Changing a minibinder against the phage side tail fibre Stf

The target is bacteriophage lambda Stf, side tail fibre-repeat-2, from an uncultured Caudovirales phage, possibly a single domain: MALVASQLGDRFAHPLAVSNVAKATNPAATPVPAVAYLFKYTLTAPTAASTTKYLSTGVAGPNATTKTVLVSAFDGTYSTGIPDFPRNAVVTVTHATAVVANSGTITGTDRYGKALTEAWSVTAATTSKTFTGKKSFATITQITITAATDASANTVKLGTGAVFGLPYTCPNVNIIGEMTDAAIGTAGTIVAASSASTADPRGTYAPNAAPDASKTYVLYFICDDPTTSTTV

The starting binder has 82 residues: DDDDFLSEESFDKYSGYPGLMRMFRRLYKFYRRYKRKYFKDDKPKRRELRRRLKRQMRELYDDLAENPPDLKDFDFDEFFKN

Modelled complex:
Amino acid sequence: MALVASQLGDRFAHPLAVSNVAKATNPAATPVPAVAYLFKYTLTAPTAASTTKYLSTGVAGPNATTKTVLVSAFDGTYSTGIPDFPRNAVVTVTHATAVVANSGTITGTDRYGKALTEAWSVTAATTSKTFTGKKSFATITQITITAATDASANTVKLGTGAVFGLPYTCPNVNIIGEMTDAAIGTAGTIVAASSASTADPRGTYAPNAAPDASKTYVLYFICDDPTTSTTV
Amino acid sequence: DDDDFLSEESFDKYSGYPGLMRMFRRLYKFYRRYKRKYFKDDKPKRRELRRRLKRQMRELYDDLAENPPDLKDFDFDEFFKN
């Protein structure tokens, strides 16, 4: 059974509330939300988290001028900047002996084509440091790397995490159930939609059991404000 | 009122199905919240919402029961008699 998230967020057969119930308690009141639906979202066999899905060989950091790495330079399995499911990004910075602290911006879109950016940063470390993003990208179009003294000995790679974007904006987390491989599973982590600059605008789900290209997850949730934009 | 047709006793009687009862509790909690927020003074609409909740629980159960062996002996119709 496939999730059909097309029109008003394809929903489990029946809404819990009907569209014409506004004004039921007070005719003069502000209109209430018209519909609350139970949704089913299926993540069929998502790939494991990886540090190299987009930018595999990696690029040197810049010492003087911010470097822009366009999707045309991506050489990983997701060289188009498009992952298997909308999911978070992972920036990994390596160095032979001493990672230089660095930062930048990931740019792309959410699943509805709305522009999305996420600031990334790593602190100094010995041979490797990883930034794990909180925002779910349906596409990545570029990553920038800010200039930093001695950063040219860093190598910057770009991959995928294990946090998946919800198909609707869910400012209130109303999780009904979670399945892993058709068994009612251990609870994962749900993060509600937020307009904060460091938060995913639609909300995310991280399964308890890590994705491995074999496990299938099914999430049942209620969304009582199913918008396609952070600004609506 | 009769539109509060399930209780903790209803769910506790079926503690042998803890995953399903957790999902049903969550649906029921949402139903009660929504009912209180929007239909406090509208008994016919609260009854309508109750009917929709029962149907939703059935549809969720039917979707879950397609494959999992731990749910195949659950009697949905008996759950609502108690």
């Amino acid at each position: 059974m496939a999730l059909v998230a097309s029109q008003l967020g394809d929903r489990f057969a029946h809404p819990l509330a009907v569209s014409n119930v506004a004004k039921a308690t007070n005719p003069a009141a502000t209109p209430v939300p018209a519909v609350a639906y139970l949704f089913k979202y299926t993540l069929t066999a998502p790939t494991a988290a990886s540090t190299t899905k987009y930018l595999s060989t990696g690029v040197a950091g810049p010492n003087a001028t911010t470097k822009t790495v366009l999707v045309s330079a991506f050489d990983g399995t997701y060289s188009t900047g498009i992952p298997d499911f909308p999911r978070n990004a992972v920036v990994t910075v390596t160095h032979a002996t001493a990672v230089v602290a660095n930062s930048g911006t990931i740019t792309g879109t959410d699943r509805y084509g709305k522009a999305l950016t996420e600031a990334w940063s790593v602190t100094a470390a010995t041979t490797s440091k990883t930034f794990t993003g909180k925002k779910s990208f349906a596409t990545i179009t570029q990553i920038t790397i800010t200039a930093a003294t001695d950063a040219s000995a860093n190598t910057v790679k770009l991959g995928t995490g294990a946090v998946f974007g919800l198909p609707y904006t869910c400012p209130n987390v109303n999780i009904i159930g979670e399945m892993t491989d058709a068994a009612i599973g251990t609870a994962g982590t749900i993060v509600a939609a937020s307009s904060a600059s460091t938060a995913d605008p639609r909300g995310t789900y991280a399964p308890n059991a890590a994705p491995d290209a074999s496990k299938t997850y099914v999430l049942y949730f209620i969304c009582d404000d199913p918008t396609t934009s952070t600004t609506v | 009122d009769d539109d509060d047709f399930l209780s903790e006793e209803s769910f506790d009687k079926y503690s042998g199905y803890p995953g399903l009862m957790r999902m049903f509790r969550r649906l029921y909690k949402f139903y009660r919240r929504y009912k209180r927020k929007y239909f406090k003074d509208d008994k016919p609409k609260r009854r309508e919402l109750r009917r929709r909740l029962k149907r939703q629980m059935r549809e969720l159960y039917d979707d879950l029961a397609e494959n999992p062996p731990d749910l195949k002996d659950f009697d949905f119709d008996e759950f609502f008699k108690n």

The binder's second and third helices lie across target strands and loops. The site is largely hydrophobic, including target Phe12, Leu16, Leu38, Ile176, Met179 and Tyr220, with polar groups at His14, Lys40 and Asn174. All structures and binding outcomes here come from computation, not measurement. Each mutant is made from and compared with the reference, the best design so far.

What follows from Gly19→Ile, Met23→Lys and Asp63→Gly? On the target, Gly19 grazes Ile184, Met23 covers Ile176, Gly177 and Ile184, and Asp63 forms a salt bridge with Lys40 and a hydrogen bond with Tyr220.

Prediction: Computed binding goes down sharply. The binder sits differently, and none of the new residues keeps a steady contact. Losing both hydrophobic packing and a charge pair probably contributes.

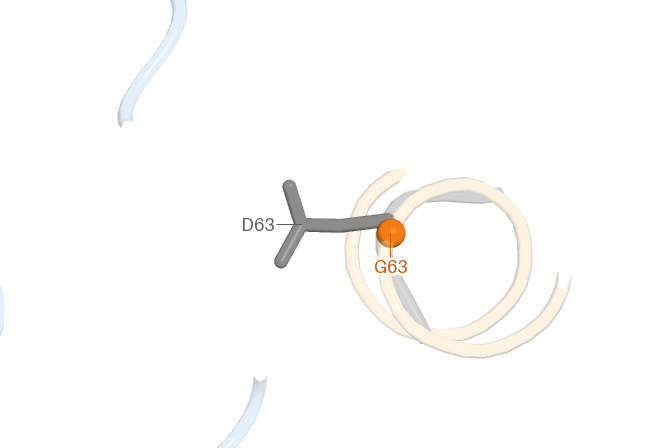
Asp63→Gly is overlaid in the new pose, old side chain gray and new orange, with no target residue (blue in other close-ups) near enough to draw. Each close-up shows one of several predicted models, with close polar atoms joined by dashes; some don't hold up in repeat predictions, and the text doesn't count them.

How do Leu20→Glu, Tyr38→Phe and Leu60→Phe fare? The original residues respectively brush target Ile184, rest on target Val32 and Pro33, and meet target Tyr220.

Prediction: This mutant is far inferior by the score. It cannot be placed reliably, so contacts offer no explanation.

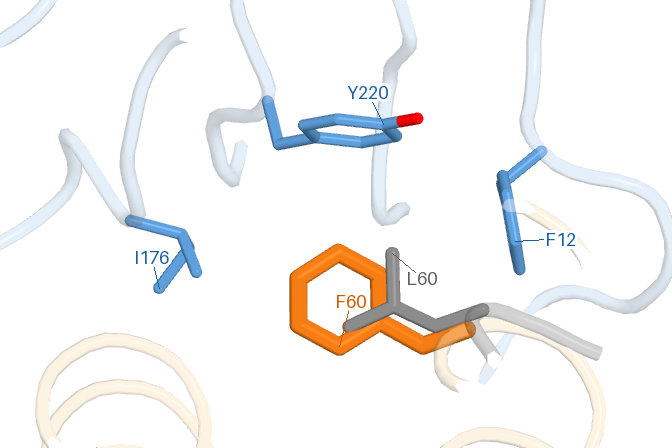
Leu60→Phe is shown with target Phe12, Ile176 and Tyr220.

What about Phe30→Met, Gln56→Phe and Glu66→Phe? Phe30 lies against target Leu16, Ala36 and Ile222. Gln56 touches target Leu16 and Leu38 and hydrogen-bonds to the His14 backbone, while Glu66 has no lasting contact.

Prediction: The modelled interface deteriorates. Phe56 packs along target His14 to Leu16 and Leu38, but Met30 reaches only target Asn174 and Ile222. The broad ring at binder position 30 may be missed.

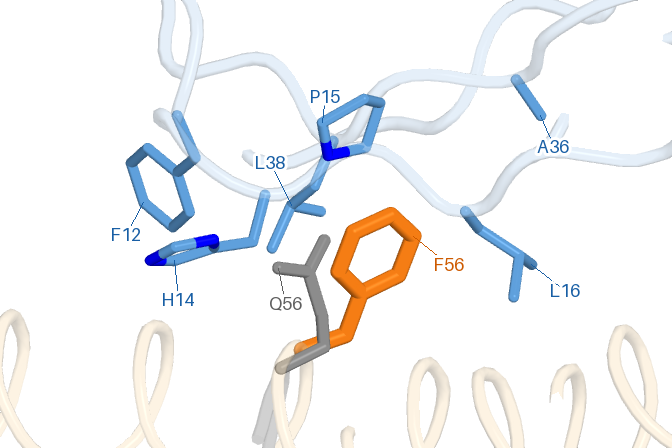
Gln56→Phe appears among target His14, Pro15, Leu16 and Leu38.

What do Leu20→Glu, Arg22→Lys and Asp41→Val do? Leu20 and Arg22 lightly touch target Ile184, and the binder's loop residue Asp41 has no steady partner.

Prediction: Predicted binding is greatly reduced, and no dependable pose emerges. Both mutants carrying Glu20 behave this way, suggesting that charge is unwelcome there, though neither isolates it.

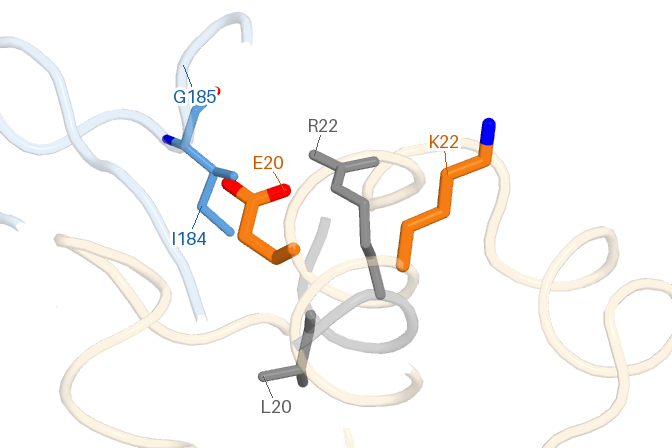
Arg22→Lys and Leu20→Glu are laid onto the earlier pose beside target Ile184 and Gly185.

What comes of Arg33→Leu, Glu59→Ile and Leu64→Phe? Arg33 hydrogen-bonds to target Asn174, Glu59 leans on target Phe12, and Leu64 on target Met179 and Tyr220.

Prediction: The modelled interface deteriorates badly. The binder shifts, Leu33 loses contact, Ile59 only grazes target His14, and Phe64 keeps just target Met179. Several weakened contacts probably add up.

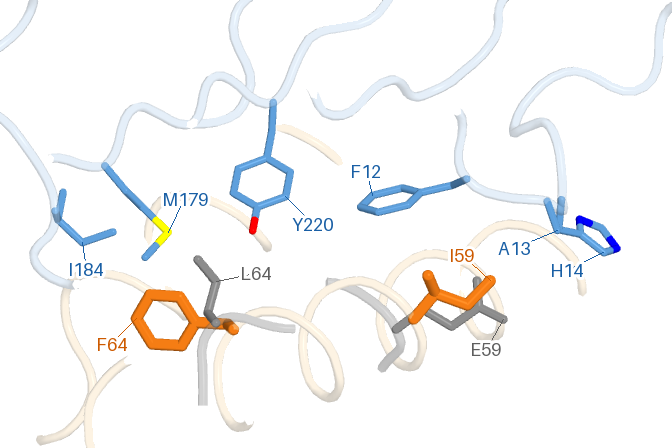
Glu59→Ile and Leu64→Phe are shown with target Phe12, His14, Met179 and Tyr220.

How does the binder respond to Arg52→Gln, Gln56→Met and Pro68→Glu? Arg52 rests on target Val18, Gln56 spans target His14, Leu16 and Leu38, and Pro68 skims target Ala182.

Prediction: Computed binding goes up, and this mutant becomes the reference. Gln52 meets target Leu16 and hydrogen-bonds to the Ala17 backbone, while Glu68 makes only glancing contacts. Met56 gives up a hydrogen bond but nestles against target Pro15, Leu16 and Leu38, a patch that plausibly suits a flexible, nonpolar side chain.

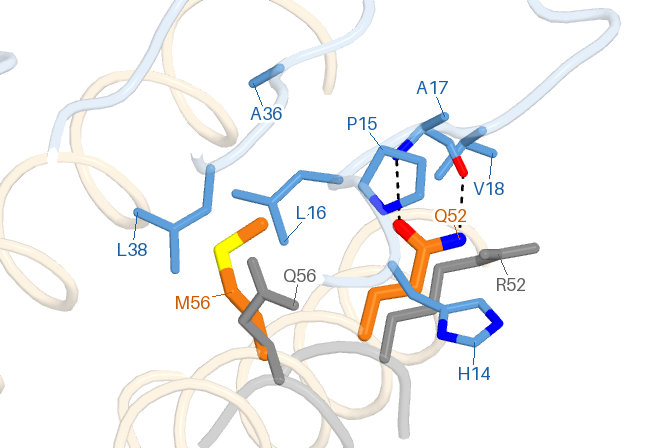
Gln56→Met and Arg52→Gln appear with target Pro15, Leu16, Ala17, Val18 and Leu38.

What happens with Leu20→Ala, Leu49→Ala and Glu59→Met? Leu20 brushes target Ile184, Leu49 sits on target Leu16, and Glu59 now hydrogen-bonds to the backbone and side chain of target His14.

Prediction: Predicted binding is reduced. Ala49 scarcely reaches the target, and Met59 trades the hydrogen bonds for packing against target Phe12. Either loss could be responsible.

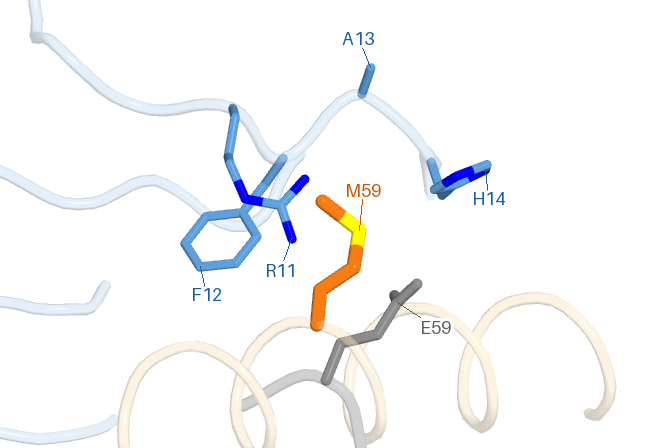
Glu59→Met is shown beside target Arg11 to His14.

Where do Arg33→Gln, Lys45→Arg and Leu64→Tyr lead? Arg33 bonds to target Asn174, Lys45 touches target Val18, and Leu64 contacts target Met179, Ile184 and Tyr220.

Prediction: Predicted binding is essentially unchanged, so the reference stays. Gln33 loses its bond and Tyr64 keeps only target Met179, but Arg45 gains a hydrogen bond to the target's Ser19 backbone, perhaps compensating.

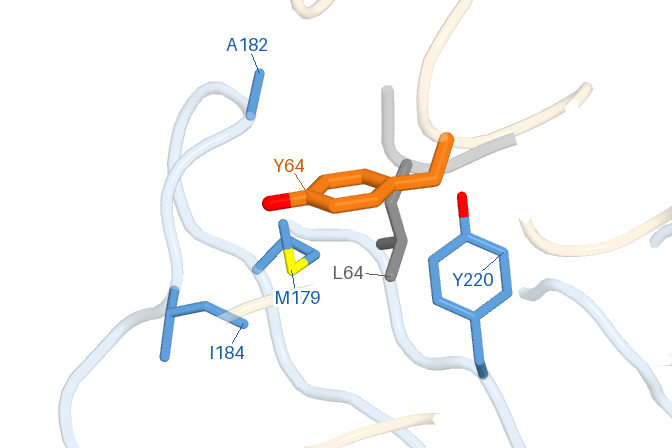
Leu64→Tyr appears with target Met179, Ala182, Ile184 and Tyr220.

What is the effect of Glu48→Asn, Leu53→Arg and Leu60→Tyr? Glu48 grazes target Val18, Leu53 grazes target Leu16, and Leu60 fits against target Leu38 and Tyr220.

Prediction: Computed binding goes down steeply. Tyr60 also reaches target Ile176, but the pose shifts, and binder Phe30 and Tyr34 leave target Leu16. Extra bulk at 60 or charge at 53 may displace the helices.

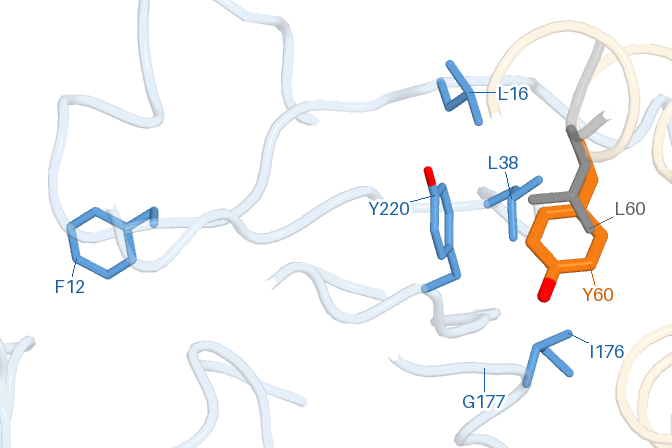
Leu60→Tyr is shown among target Leu16, Leu38, Ile176 and Tyr220.

How do Leu27→Lys, Phe39→Lys and Leu49→Gln compare? Leu27 lies on target Ile176, Phe39 on target Val18 and Val21, and Leu49 on target Leu16.

Prediction: By the score, the mutant is much inferior. In a shifted pose, Lys27 and Gln49 hydrogen-bond to the target backbone at Ala36 and Pro33, and Lys39 disengages. Those bonds apparently cannot replace the hydrophobic packing.

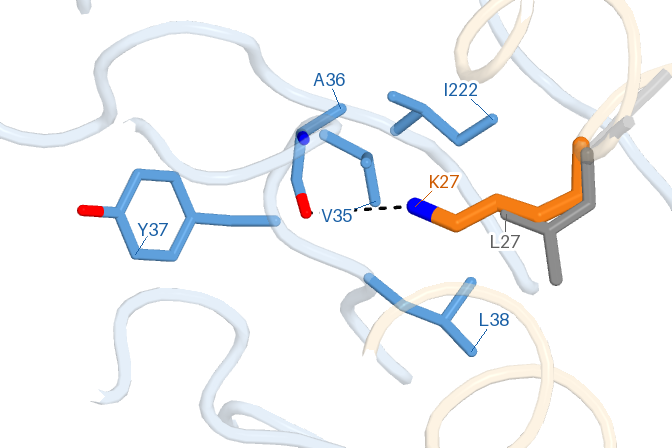
Leu27→Lys is overlaid in the new pose with target Val35 to Leu38 and Ile222.

What results from Leu60→Val, Leu64→Asn and Glu68→Asp? Together the leucines cover target Leu38, Met179, Ile184 and Tyr220, while Glu68 skims the target's loop around Ala182.

Prediction: The modelled interface deteriorates severely. Val60 and Asn64 make only faint contact, and Asp68 none that lasts. The smaller side chains probably leave the hydrophobic surface poorly covered.

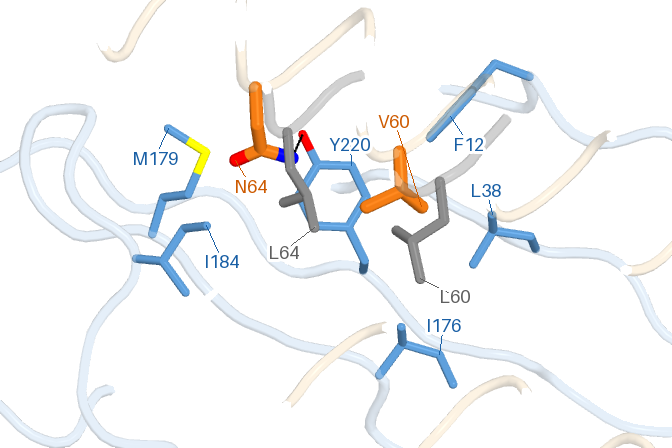
Leu64→Asn and Leu60→Val appear with target Leu38, Met179, Ile184 and Tyr220.

What about Met23→Tyr, Arg26→Tyr and Lys45→Leu? Met23 spans target Ile176 to Glu178 and Ile184, Arg26 touches target Ile176, and Lys45 target Val18.

Prediction: Predicted binding is strongly reduced. Both tyrosines still meet target Ile176, Tyr23 adds a hydrogen bond to the target's Glu178 backbone, and Leu45 moves to target Val21 and Ala22. These contacts do not explain the drop.

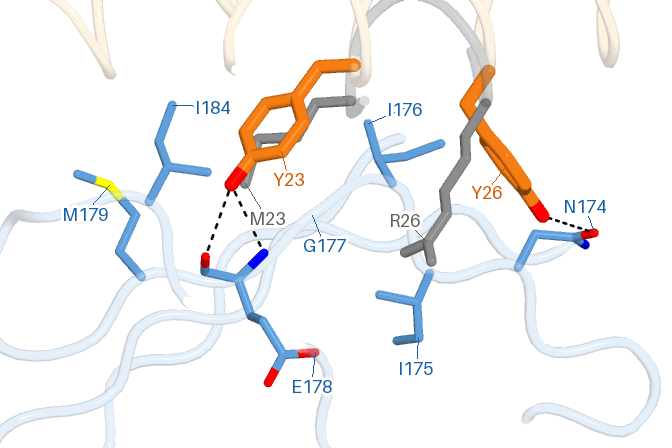
Met23→Tyr and Arg26→Tyr are shown along target Asn174 to Met179 and Ile184.

What follows from Phe39→Tyr, Arg55→Glu and Asn67→Gln? Phe39 rests on target Val18 and Val21, Arg55 hydrogen-bonds to target His14, and Asn67 touches target Ala182.

Prediction: The modelled interface improves, and all three changes enter the reference. Tyr39 retains target Val18, and Glu55 touches target His14 without the bond. The longer Gln67 reaches target Met179 and hydrogen-bonds to target Tyr220, a plausible contribution that is not tested alone.

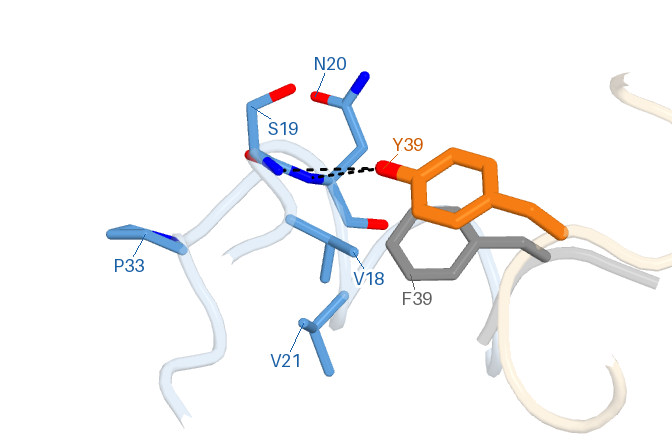
Phe39→Tyr appears beside target Val18 to Val21 and Pro33.

What do Tyr34→Phe, Pro44→Glu and Phe80→Ile do? Only Tyr34 steadily engages the target, packing against its Leu16 and Ala36 and hydrogen-bonding to its Ala34 backbone.

Prediction: Computed binding stays about level, and the reference is kept. Phe34 preserves the packing, suggesting that the ring matters more than the hydroxyl.

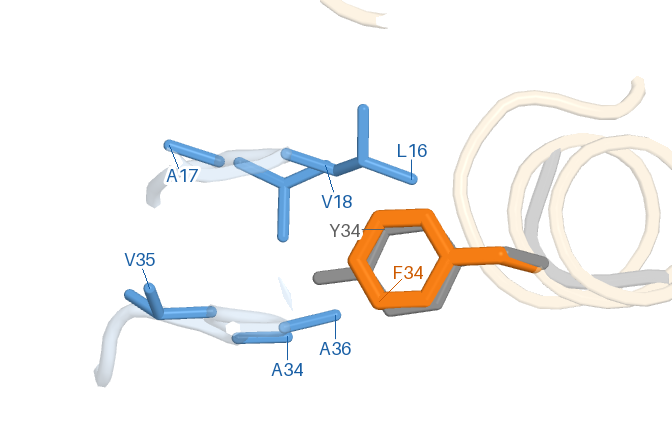
Tyr34→Phe is shown with target Leu16, Ala34 and Ala36.

How do Arg26→Met, Lys45→Pro and Leu49→Tyr fare? Arg26 now hydrogen-bonds to the target's Ile176 backbone, Lys45 brushes target Ser19, and Leu49 meets target Leu16.

Prediction: The mutant is inferior by the score. Met26 and Tyr49 keep their packing partners, but the backbone bond disappears. That loss, or proline disturbing the third helix, may account for the result.

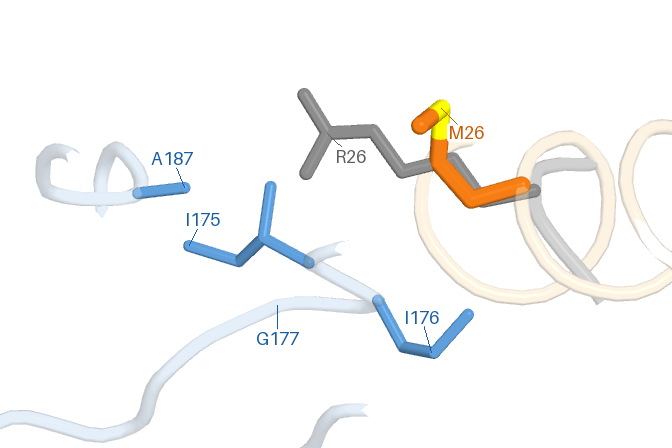
Arg26→Met appears with target Ile175, Ile176, Gly177 and Ala187.

What comes of Arg33→Thr, Tyr38→Gln and Asp63→His? Arg33 bonds to target Asn174, Tyr38 now lacks steady contact, and Asp63 pairs with target Lys40 and bonds to target Tyr220.

Prediction: Computed binding goes down. Thr33 disengages, His63 keeps its neighbours but not the salt bridge, and binder Gln67 loses its hydrogen bond. Since an earlier mutant tolerates losing Arg33, position 63 is the likelier cause.

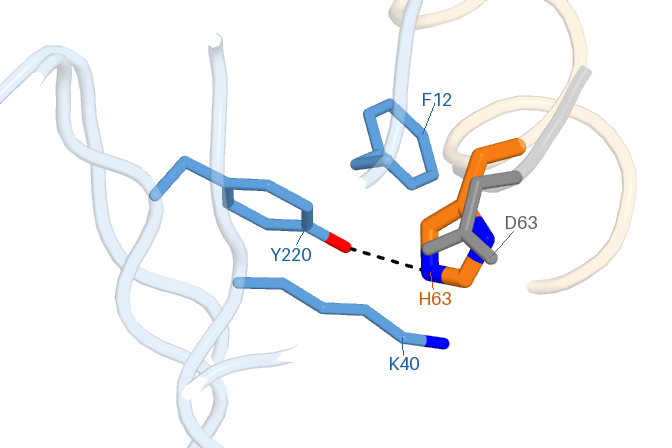
Asp63→His is shown with target Phe12, Lys40 and Tyr220.

The best design overall, far superior to the start by the score and with a confidently predicted interface, carries Phe39→Tyr, Arg52→Gln, Arg55→Glu, Gln56→Met, Asn67→Gln and Pro68→Glu: DDDDFLSEESFDKYSGYPGLMRMFRRLYKFYRRYKRKYYKDDKPKRRELRRQLKEMMRELYDDLAEQEPDLKDFDFDEFFKN

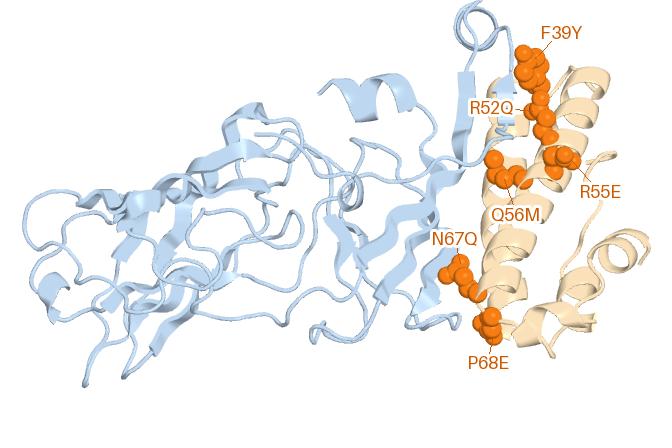
The final complex shows the target in pale blue, the binder in pale orange and the changed side chains as orange spheres.

What does this target want from a binder? Because changes come in groups, individual roles are inferred. The predictions favor a hydrophobic face: Met23 and Leu27 on target Ile176, aromatic rings at 30 and 34 with Leu49 and Met56 around target Leu16, and Leu60 and Leu64 against target Tyr220.

Around that face they favor polar side chains that reach specific partners: Arg26 and Gln52 to the target backbone, Glu59 to target His14, Asp63 to target Lys40, and Gln67 to target Tyr220. They disfavor charging or shrinking the hydrophobic residues, glutamate at binder position 20, aromatic rings at 60, paired tyrosines at 23 and 26, and removing the negative charge at 63.